# A nanobody against an ArsR family regulator, side chain by side chain

The target, an ArsR family transcriptional regulator from the Rhizobium/Agrobacterium group: MNNISLAEQPDFVETSAALLQAMANPARINILIILAEREVSVGPLSELVGLSQSALSQHLAKLRQAGLVSTRREAHTVYYICKSSAVLRILAILSEFYTKRTFFDT

The starting binder, a nanobody of 117 residues: EVQLVESGGGLVQPGRSLTLSCAASGFTVSNSPNGWYRQAPGKQRELVAAIFILYTYYADSVKGRFTISRDNAKNSIYLQMNSLRPEDTALYYCAAVLLREPGKLYWGQGTQVTVSS

In silico complex, binder last:
Amino acid sequence: MNNISLAEQPDFVETSAALLQAMANPARINILIILAEREVSVGPLSELVGLSQSALSQHLAKLRQAGLVSTRREAHTVYYICKSSAVLRILAILSEFYTKRTFFDT
Amino acid sequence: EVQLVESGGGLVQPGRSLTLSCAASGFTVSNSPNGWYRQAPGKQRELVAAIFILYTYYADSVKGRFTISRDNAKNSIYLQMNSLRPEDTALYYCAAVLLREPGKLYWGQGTQVTVSS
């Protein structure tokens, strides 16, 4: 029977670590939460997350390079959105964990 | 200063609907787990519903009848209560926990909901 451990699957390990590393930043988590809900362009997004547009663009580049956000162009405006099922599921699990810890594990 | 102010309670007939509101200040509702508790006379306080980001919770006794939601622009949390029953009669509290203070639960003063003929 096939009993290959996850530690012997370097593509899974490396791909998973890269995804989590791209998410592992307070600004990028905040960006992903907003973009999981709706499309937002850079100007409004910088206001929502409280970053300069320059700092926001650096975070968006890291998220885009990791495949966690995508863009859509409408005229001269670029909109960002997160449709990654992996990100959505991770955010949902974290949301559930902290909600249950807050209200049930006291 | 963290404050939660509930409103929207009242006396209603069984089968009717009521919407509770909670205005929050001193924190942003989207950044914390928020919930509604209720306490009937002589009973322990129970969590009725909770919301945080992409997760919602409902007590079995209210599933399908109550809906929790939030409005980030108004920094407010809501509880839509449909098909109300006499056993929903209770003092309803809005509650929140800031993730940086995981052991501290903030409460409002509550709003009374009474369901009777």
């Amino acid at each position: 029977m096939n009993n290959i451990s996850l530690a012997e699957q370097p593509d899974f390990v490396e791909t998973s670590a890269a995804l989590l590393q791209a998410m592992a930043n307070p600004a990028r988590i905040n960006i992903l939460i907003i973009l999981a809900e709706r499309e937002v362009s850079v100007g409004p997004l910088s206001e929502l997350v409280g970053l300069s547009q320059s700092a926001l663009s650096q975070h968006l580049a890291k998220l885009r390079q990791a495949g966690l956000v995508s863009t859509r162009r409408e005229a001269h405006t670029v909109y960002y959105i997160c449709k990654s099922s992996a990100v959505l599921r991770i955010l949902a699990i974290l949301s559930e964990f902290y909600t249950k810890r807050t209200f049930f594990d006291t | 200063e963290v404050q939660l102010v509930e409103s929207g309670g009242g006396l209603v007939q069984p089968g009717r609907s009521l919407t509770l509101s909670c205005a929050a200040s001193g924190f942003t509702v989207s950044n914390s787990p928020n919930g509604w508790y209720r306490q009937a006379p002589g009973k322990q306080r129970e969590l009725v519903a909770a919301i945080f980001i992409l997760y919602t919770y409902y007590a079995d006794s209210v599933k399908g009848r109550f809906t929790i939601s939030r409005d980030n622009a108004k920094n407010s949390i809501y509880l839509q209560m449909n098909s109300l029953r006499p056993e929903d009669t209770a003092l309803y509290y809005c509650a929140a926990v800031l993730l940086r203070e995981p052991g501290k639960l903030y409460w409002g003063q509550g709003t009374q909901v009474t369901v009777s003929s």

The site lay mainly along the target's helix from Leu91 to Phe103 and the adjoining Phe104. The binder's CDR2 loop covered the earlier turns, while CDR1, CDR3 and framework residues gathered toward the helix end. Target Phe103 was surrounded by binder Pro33, Tyr37, Leu47, Ala50 and Leu105.

Every verdict on binding came from a predicted interface, so structures and outcomes alike were computed rather than measured. Each step made replacements in the baseline, the best binder up to that point. Numbering is sequential along each chain and follows no antibody scheme.

## Around target Phe103

In step 1, p.Ala95Asp was expected to lower affinity sharply. Binder Ala95 had only grazed target Phe103, and the variant could not be placed reliably. A charge beside that aromatic ring may have been costly to shield from water.

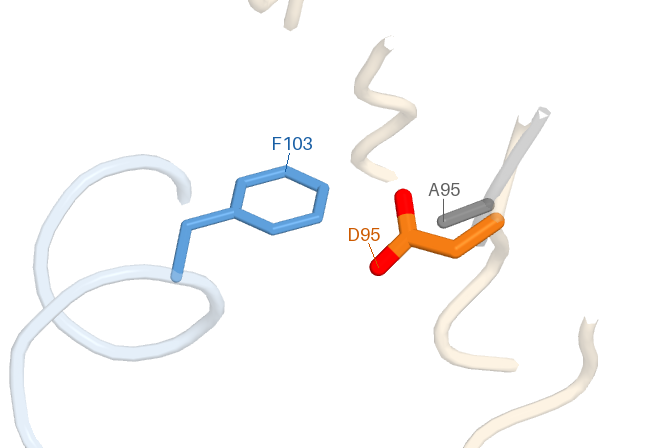
p.Ala95Asp overlaid on the earlier pose near target Phe103, with the old side chain gray, the new one orange and the target blue. Each close-up shows one of several predicted models, with close polar atoms joined by dashes; a bond that most other predictions lack is treated as absent in the text.

Step 2's variant, p.Pro33Asn + p.Leu54Met, was predicted to bind about as tightly as the baseline, which stayed in place. Binder Asn33 gained a hydrogen bond to target Thr99 but lost target Thr102, while Met54 kept target Ala92 and lost target Leu91. Elsewhere, binder Asn72 hydrogen-bonded to target Glu37, and binder Leu105 left target Phe103. Polar gains may have offset the lost packing.

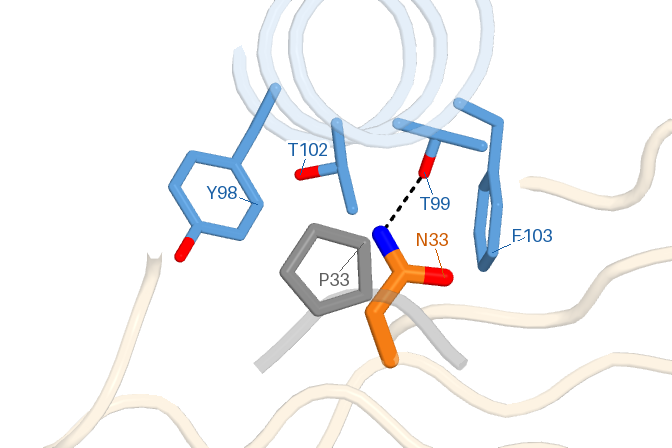
p.Pro33Asn beside target Tyr98, Thr99, Thr102 and Phe103.

Introduced in step 3, p.Pro33Ala + p.Phe52Leu + p.Val97Gly was a predicted setback for binding. All three replacements shrank side chains that had rested on the target helix between Ser95 and Phe103. Lost packing was a plausible cause, but no dependable pose emerged to show it.

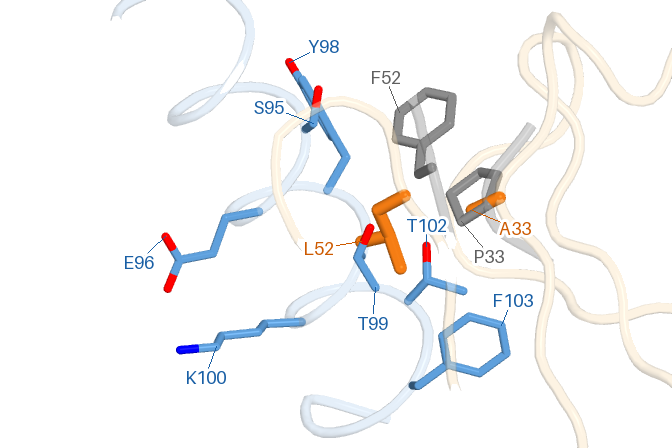
p.Pro33Ala + p.Phe52Leu overlaid on the earlier pose, near target Ser95, Tyr98, Thr99 and Phe103.

Step 4, p.Pro33Asp + p.Phe52Met + p.Ala95Ser, weakened predicted binding. It brought polar groups to two positions near target Phe103 and removed the ring that had met target Tyr98. The variant's placement was uncertain, and no single replacement could be blamed.

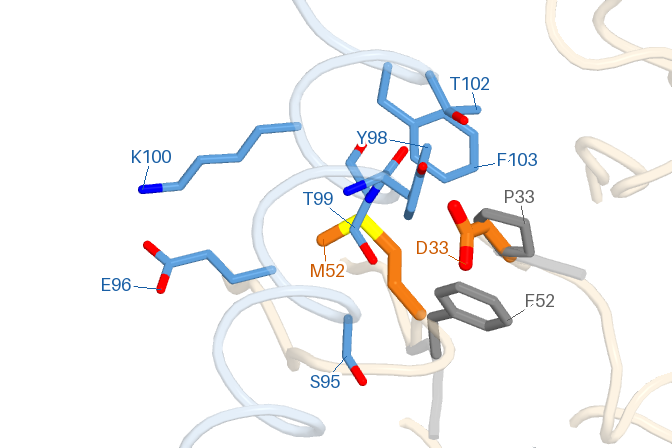
p.Pro33Asp + p.Phe52Met overlaid on the earlier pose, near target Ser95, Tyr98, Thr102 and Phe103.

## The helix face at target Tyr98 and Thr102

Step 5 assessed p.Val97His, whose computed binding was stronger than the baseline's. Like valine, binder His97 lay against target Thr102. The larger ring may have fitted better there, although the unchanged contacts did not explain the gain. This variant became the baseline.

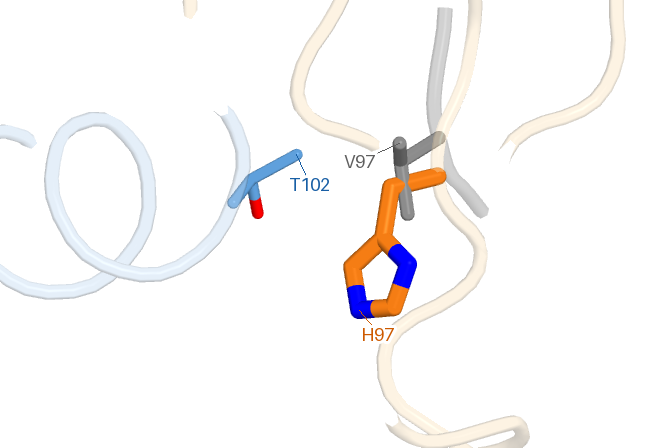
p.Val97His beside target Thr102.

In step 6, p.Phe52Thr was expected to reduce affinity greatly. Binder Phe52 had covered target Ser95 and Tyr98, and the variant had no trustworthy pose. A short, polar threonine probably could not replace the ring's broad surface.

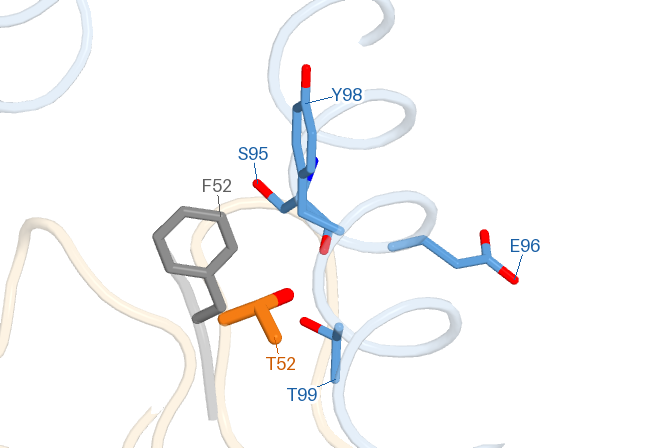
p.Phe52Thr overlaid on the earlier pose, near target Ser95, Glu96, Tyr98 and Thr99.

Step 7's variant, p.Phe52Ala + p.Leu54Gly + p.Pro102Gly, was predicted to bind far less tightly than the baseline. It removed both the Phe52 ring and the leucine side chain that had met target Leu91 and Ala92, whereas binder Pro102 had made no lasting contact. No clear pose emerged, but stripping hydrophobic surface from CDR2 was a likely cause.

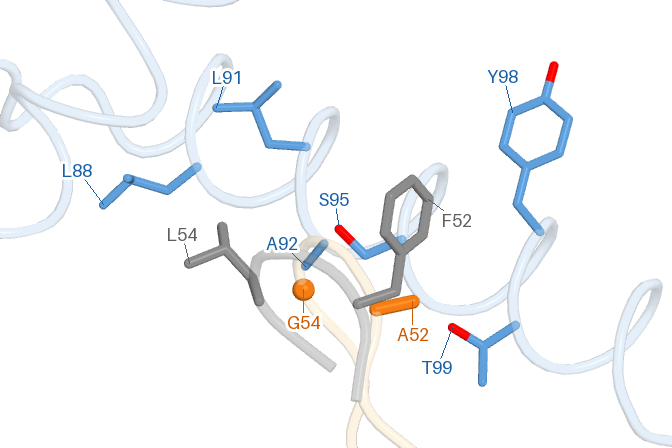
p.Phe52Ala + p.Leu54Gly overlaid on the earlier pose, near target Leu91, Ala92, Ser95 and Tyr98.

Introduced in step 8, p.Asn34Phe + p.Leu99Gly was a predicted improvement and was carried forward. Binder position 34 only brushed target Phe103 before and after, and Gly99 gave up most of the contact with target Tyr98.

The gains appeared elsewhere. Binder Pro33 reached target Tyr98, binder Asn72 hydrogen-bonded to target Glu37, and binder Leu54 reached target Leu88 while losing a backbone hydrogen bond to target Ser95. The pair may therefore have acted indirectly, by letting the loops settle differently.

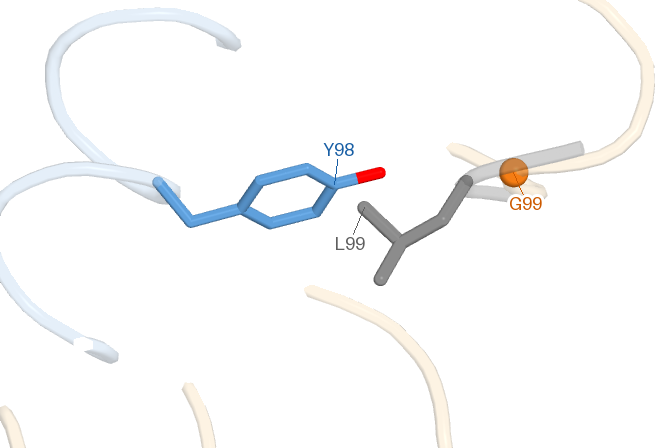
p.Leu99Gly near target Tyr98, with the old binder overlaid on the new pose.

## CDR2 and its neighboring loops

Step 9, p.Phe52Ile, severely weakened modelled binding. Binder Ile52 kept target Tyr98 but lost target Ser95. Binder Leu54 also left target Leu88 and Ala92, and binder Pro33 left target Thr102. A new hydrogen bond from binder Tyr37 to the backbone of target Phe103 did not compensate. Since isoleucine is hydrophobic too, the ring's size and flatness probably mattered.

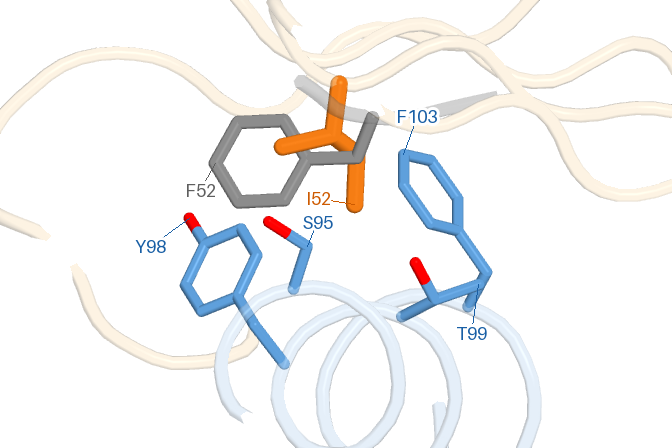
p.Phe52Ile beside target Ser95, Tyr98, Thr99 and Phe103.

Step 10 assessed p.Phe34Tyr + p.Leu54Val + p.Leu105Ala, whose predicted binding was weaker than the baseline's. Binder Val54 held target Ala92 but no longer reached target Leu88 or Leu91. Target Phe103 lost its contact with binder position 105, gained one with His97 and was only skimmed by Tyr34. Shortening the two leucines seemed the likeliest cost.

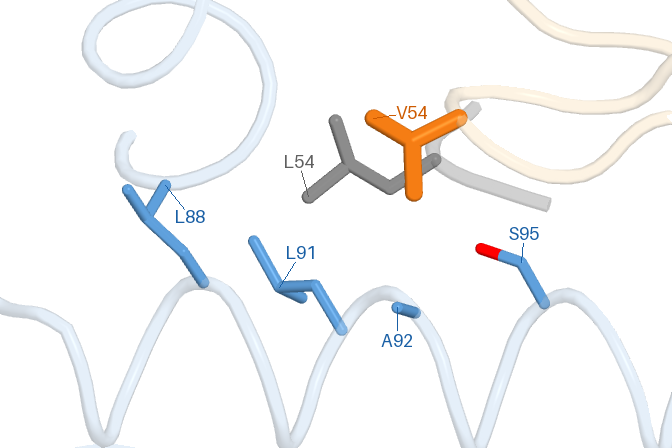
p.Leu54Val beside target Leu88, Leu91, Ala92 and Ser95.

## CDR1 and CDR3 along the helix

In step 11, p.Phe34Leu + p.Gly99Leu was expected to leave affinity about the same, and the baseline was kept. Binder Leu34 stayed at the fringe of target Phe103, and the restored Leu99 found no stable contact. This suggested that neither Phe34 nor Gly99 was uniquely required.

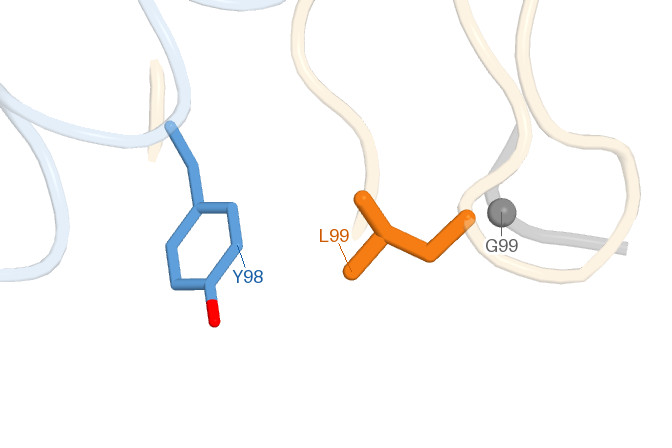
p.Gly99Leu near target Tyr98.

Step 12's variant, p.Pro33Ile + p.Ala95Val + p.His97Gly, was predicted to bind more tightly and became the baseline. Binder Ile33 kept proline's contacts with target Tyr98, Thr102 and Phe103 and added target Thr99, while Val95 remained marginal to target Phe103.

Binder His97 had by then been touching target Tyr98 and Thr102 and hydrogen-bonding to the former. Glycine surrendered all of this, and the bond from binder Asn72 to target Glu37 also disappeared. Broader nonpolar packing by Ile33 may have outweighed these losses, though no variant isolated it.

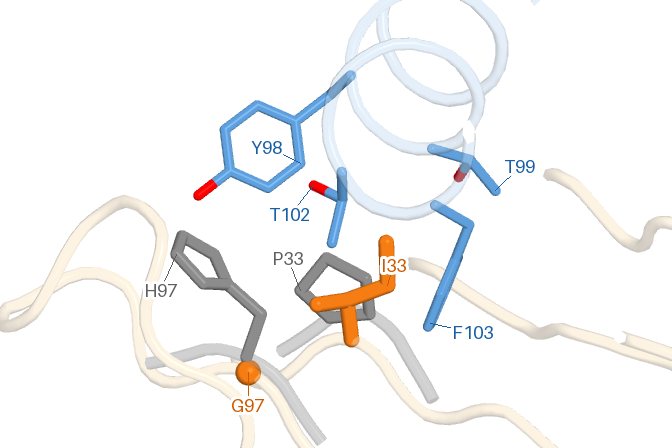
p.Pro33Ile + p.His97Gly beside target Tyr98, Thr99, Thr102 and Phe103.

## Around target Ser95 and Glu96

Introduced in step 13, p.Phe34Ile + p.Phe52Val was a major setback for predicted binding. Binder Val52 met target Thr99 and Phe103 instead of Ser95 and Tyr98, and Ile34 made no persistent contact. Binder Ile33 lost target Thr99, while binder Leu54 regained its backbone bond to target Ser95 but lost target Leu88 and Ala92. As in step 9, the Phe52 ring appeared to help seat its neighbors.

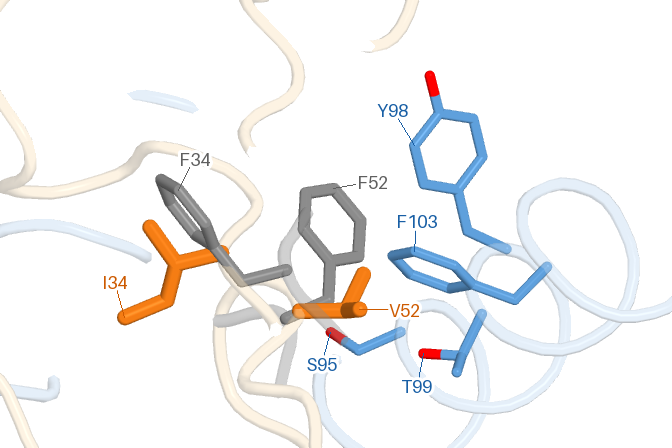
p.Phe34Ile + p.Phe52Val beside target Ser95, Tyr98, Thr99 and Phe103.

Step 14, p.Ala50Glu + p.Phe52Asn + p.Tyr55Leu, greatly weakened computed binding. It put a charge where binder Ala50 had met target Phe103 and removed two rings from around target Ser95. Any of these could have hurt, and no reliable pose was available to interpret.

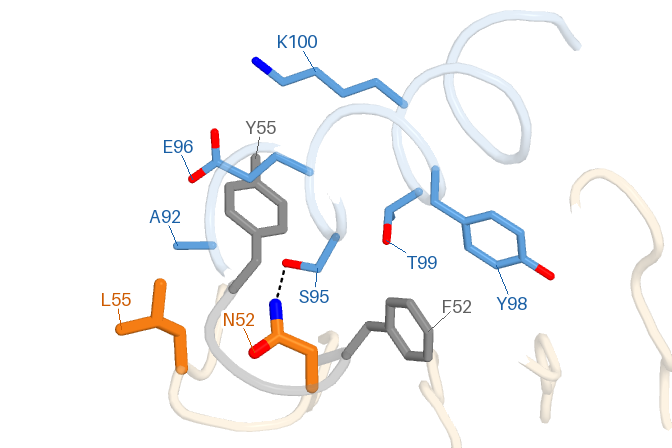
p.Phe52Asn + p.Tyr55Leu overlaid on the earlier pose, near target Ser95, Glu96, Tyr98 and Thr99.

Step 15 assessed p.Phe34Met + p.Tyr55Met, whose predicted binding was far weaker than the baseline's. Like tyrosine, binder Met55 touched target Ser95, Glu96 and Thr99. Binder Met34 only grazed target Phe103, against which binder Val95 now rested. These contacts did not explain the drop, although a flexible methionine may have been a poor substitute for a rigid ring.

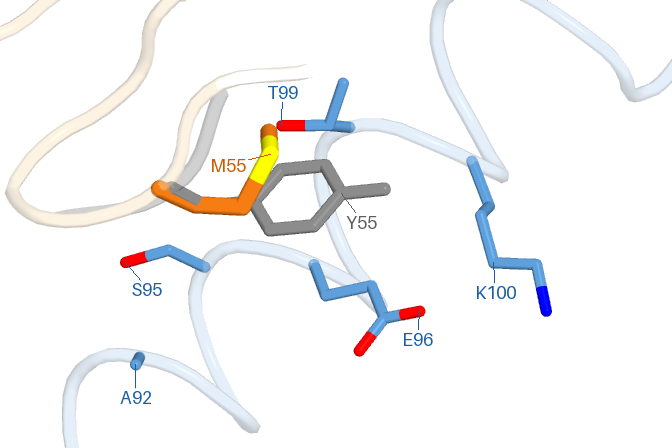
p.Tyr55Met beside target Ser95, Glu96 and Thr99.

In step 16, p.Tyr55Trp + p.Gly99Phe was expected to lower affinity. Binder Trp55 added target Lys100 to tyrosine's contacts, and Phe99 settled against target Tyr98. However, binder Leu54 lost target Leu88, and binder Leu105 lost target Phe103. The added bulk may have eased the binder away from both ends of the site.

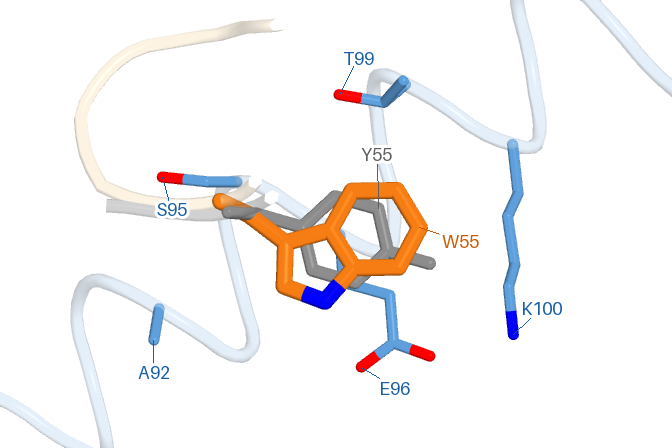
p.Tyr55Trp beside target Ser95, Glu96, Thr99 and Lys100.

## The whole interface

The best design was the baseline set in step 12: EVQLVESGGGLVQPGRSLTLSCAASGFTVSNSIFGWYRQAPGKQRELVAAIFILYTYYADSVKGRFTISRDNAKNSIYLQMNSLRPEDTALYYCVAGLGREPGKLYWGQGTQVTVSS

It carried p.Pro33Ile + p.Asn34Phe + p.Ala95Val + p.Val97Gly + p.Leu99Gly and was predicted to bind far better than the start. Its interface, modelled with moderate confidence, also included binder Ile53 against target Ile33 and a salt bridge from binder Arg70 to target Glu37.

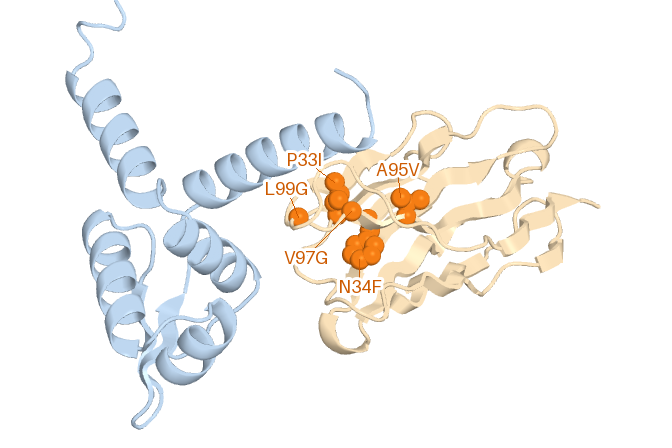
The final complex, with the target pale blue, the binder pale orange and side chains that differ from the start as orange spheres.

The predictions favored close, largely nonpolar packing along the target helix. The clearest preference was for binder Phe52 against target Ser95 and Tyr98, since every variant lacking it fared worse. On the weaker evidence of combined replacements, they favored a branched hydrophobic Ile33 facing target Tyr98 through Phe103, a Leu54 long enough to reach target Leu88 and Leu91, and Tyr55 across target Ser95, Glu96 and Thr99. Binder Tyr37, Leu47, Ala50 and Leu105 gave target Phe103 an uncharged enclosure, while binder positions 97 and 99 could do without side chains.

The predictions disfavored acidic residues near target Phe103, shortened side chains in CDR2, and extra bulk that won local contacts at the expense of packing elsewhere.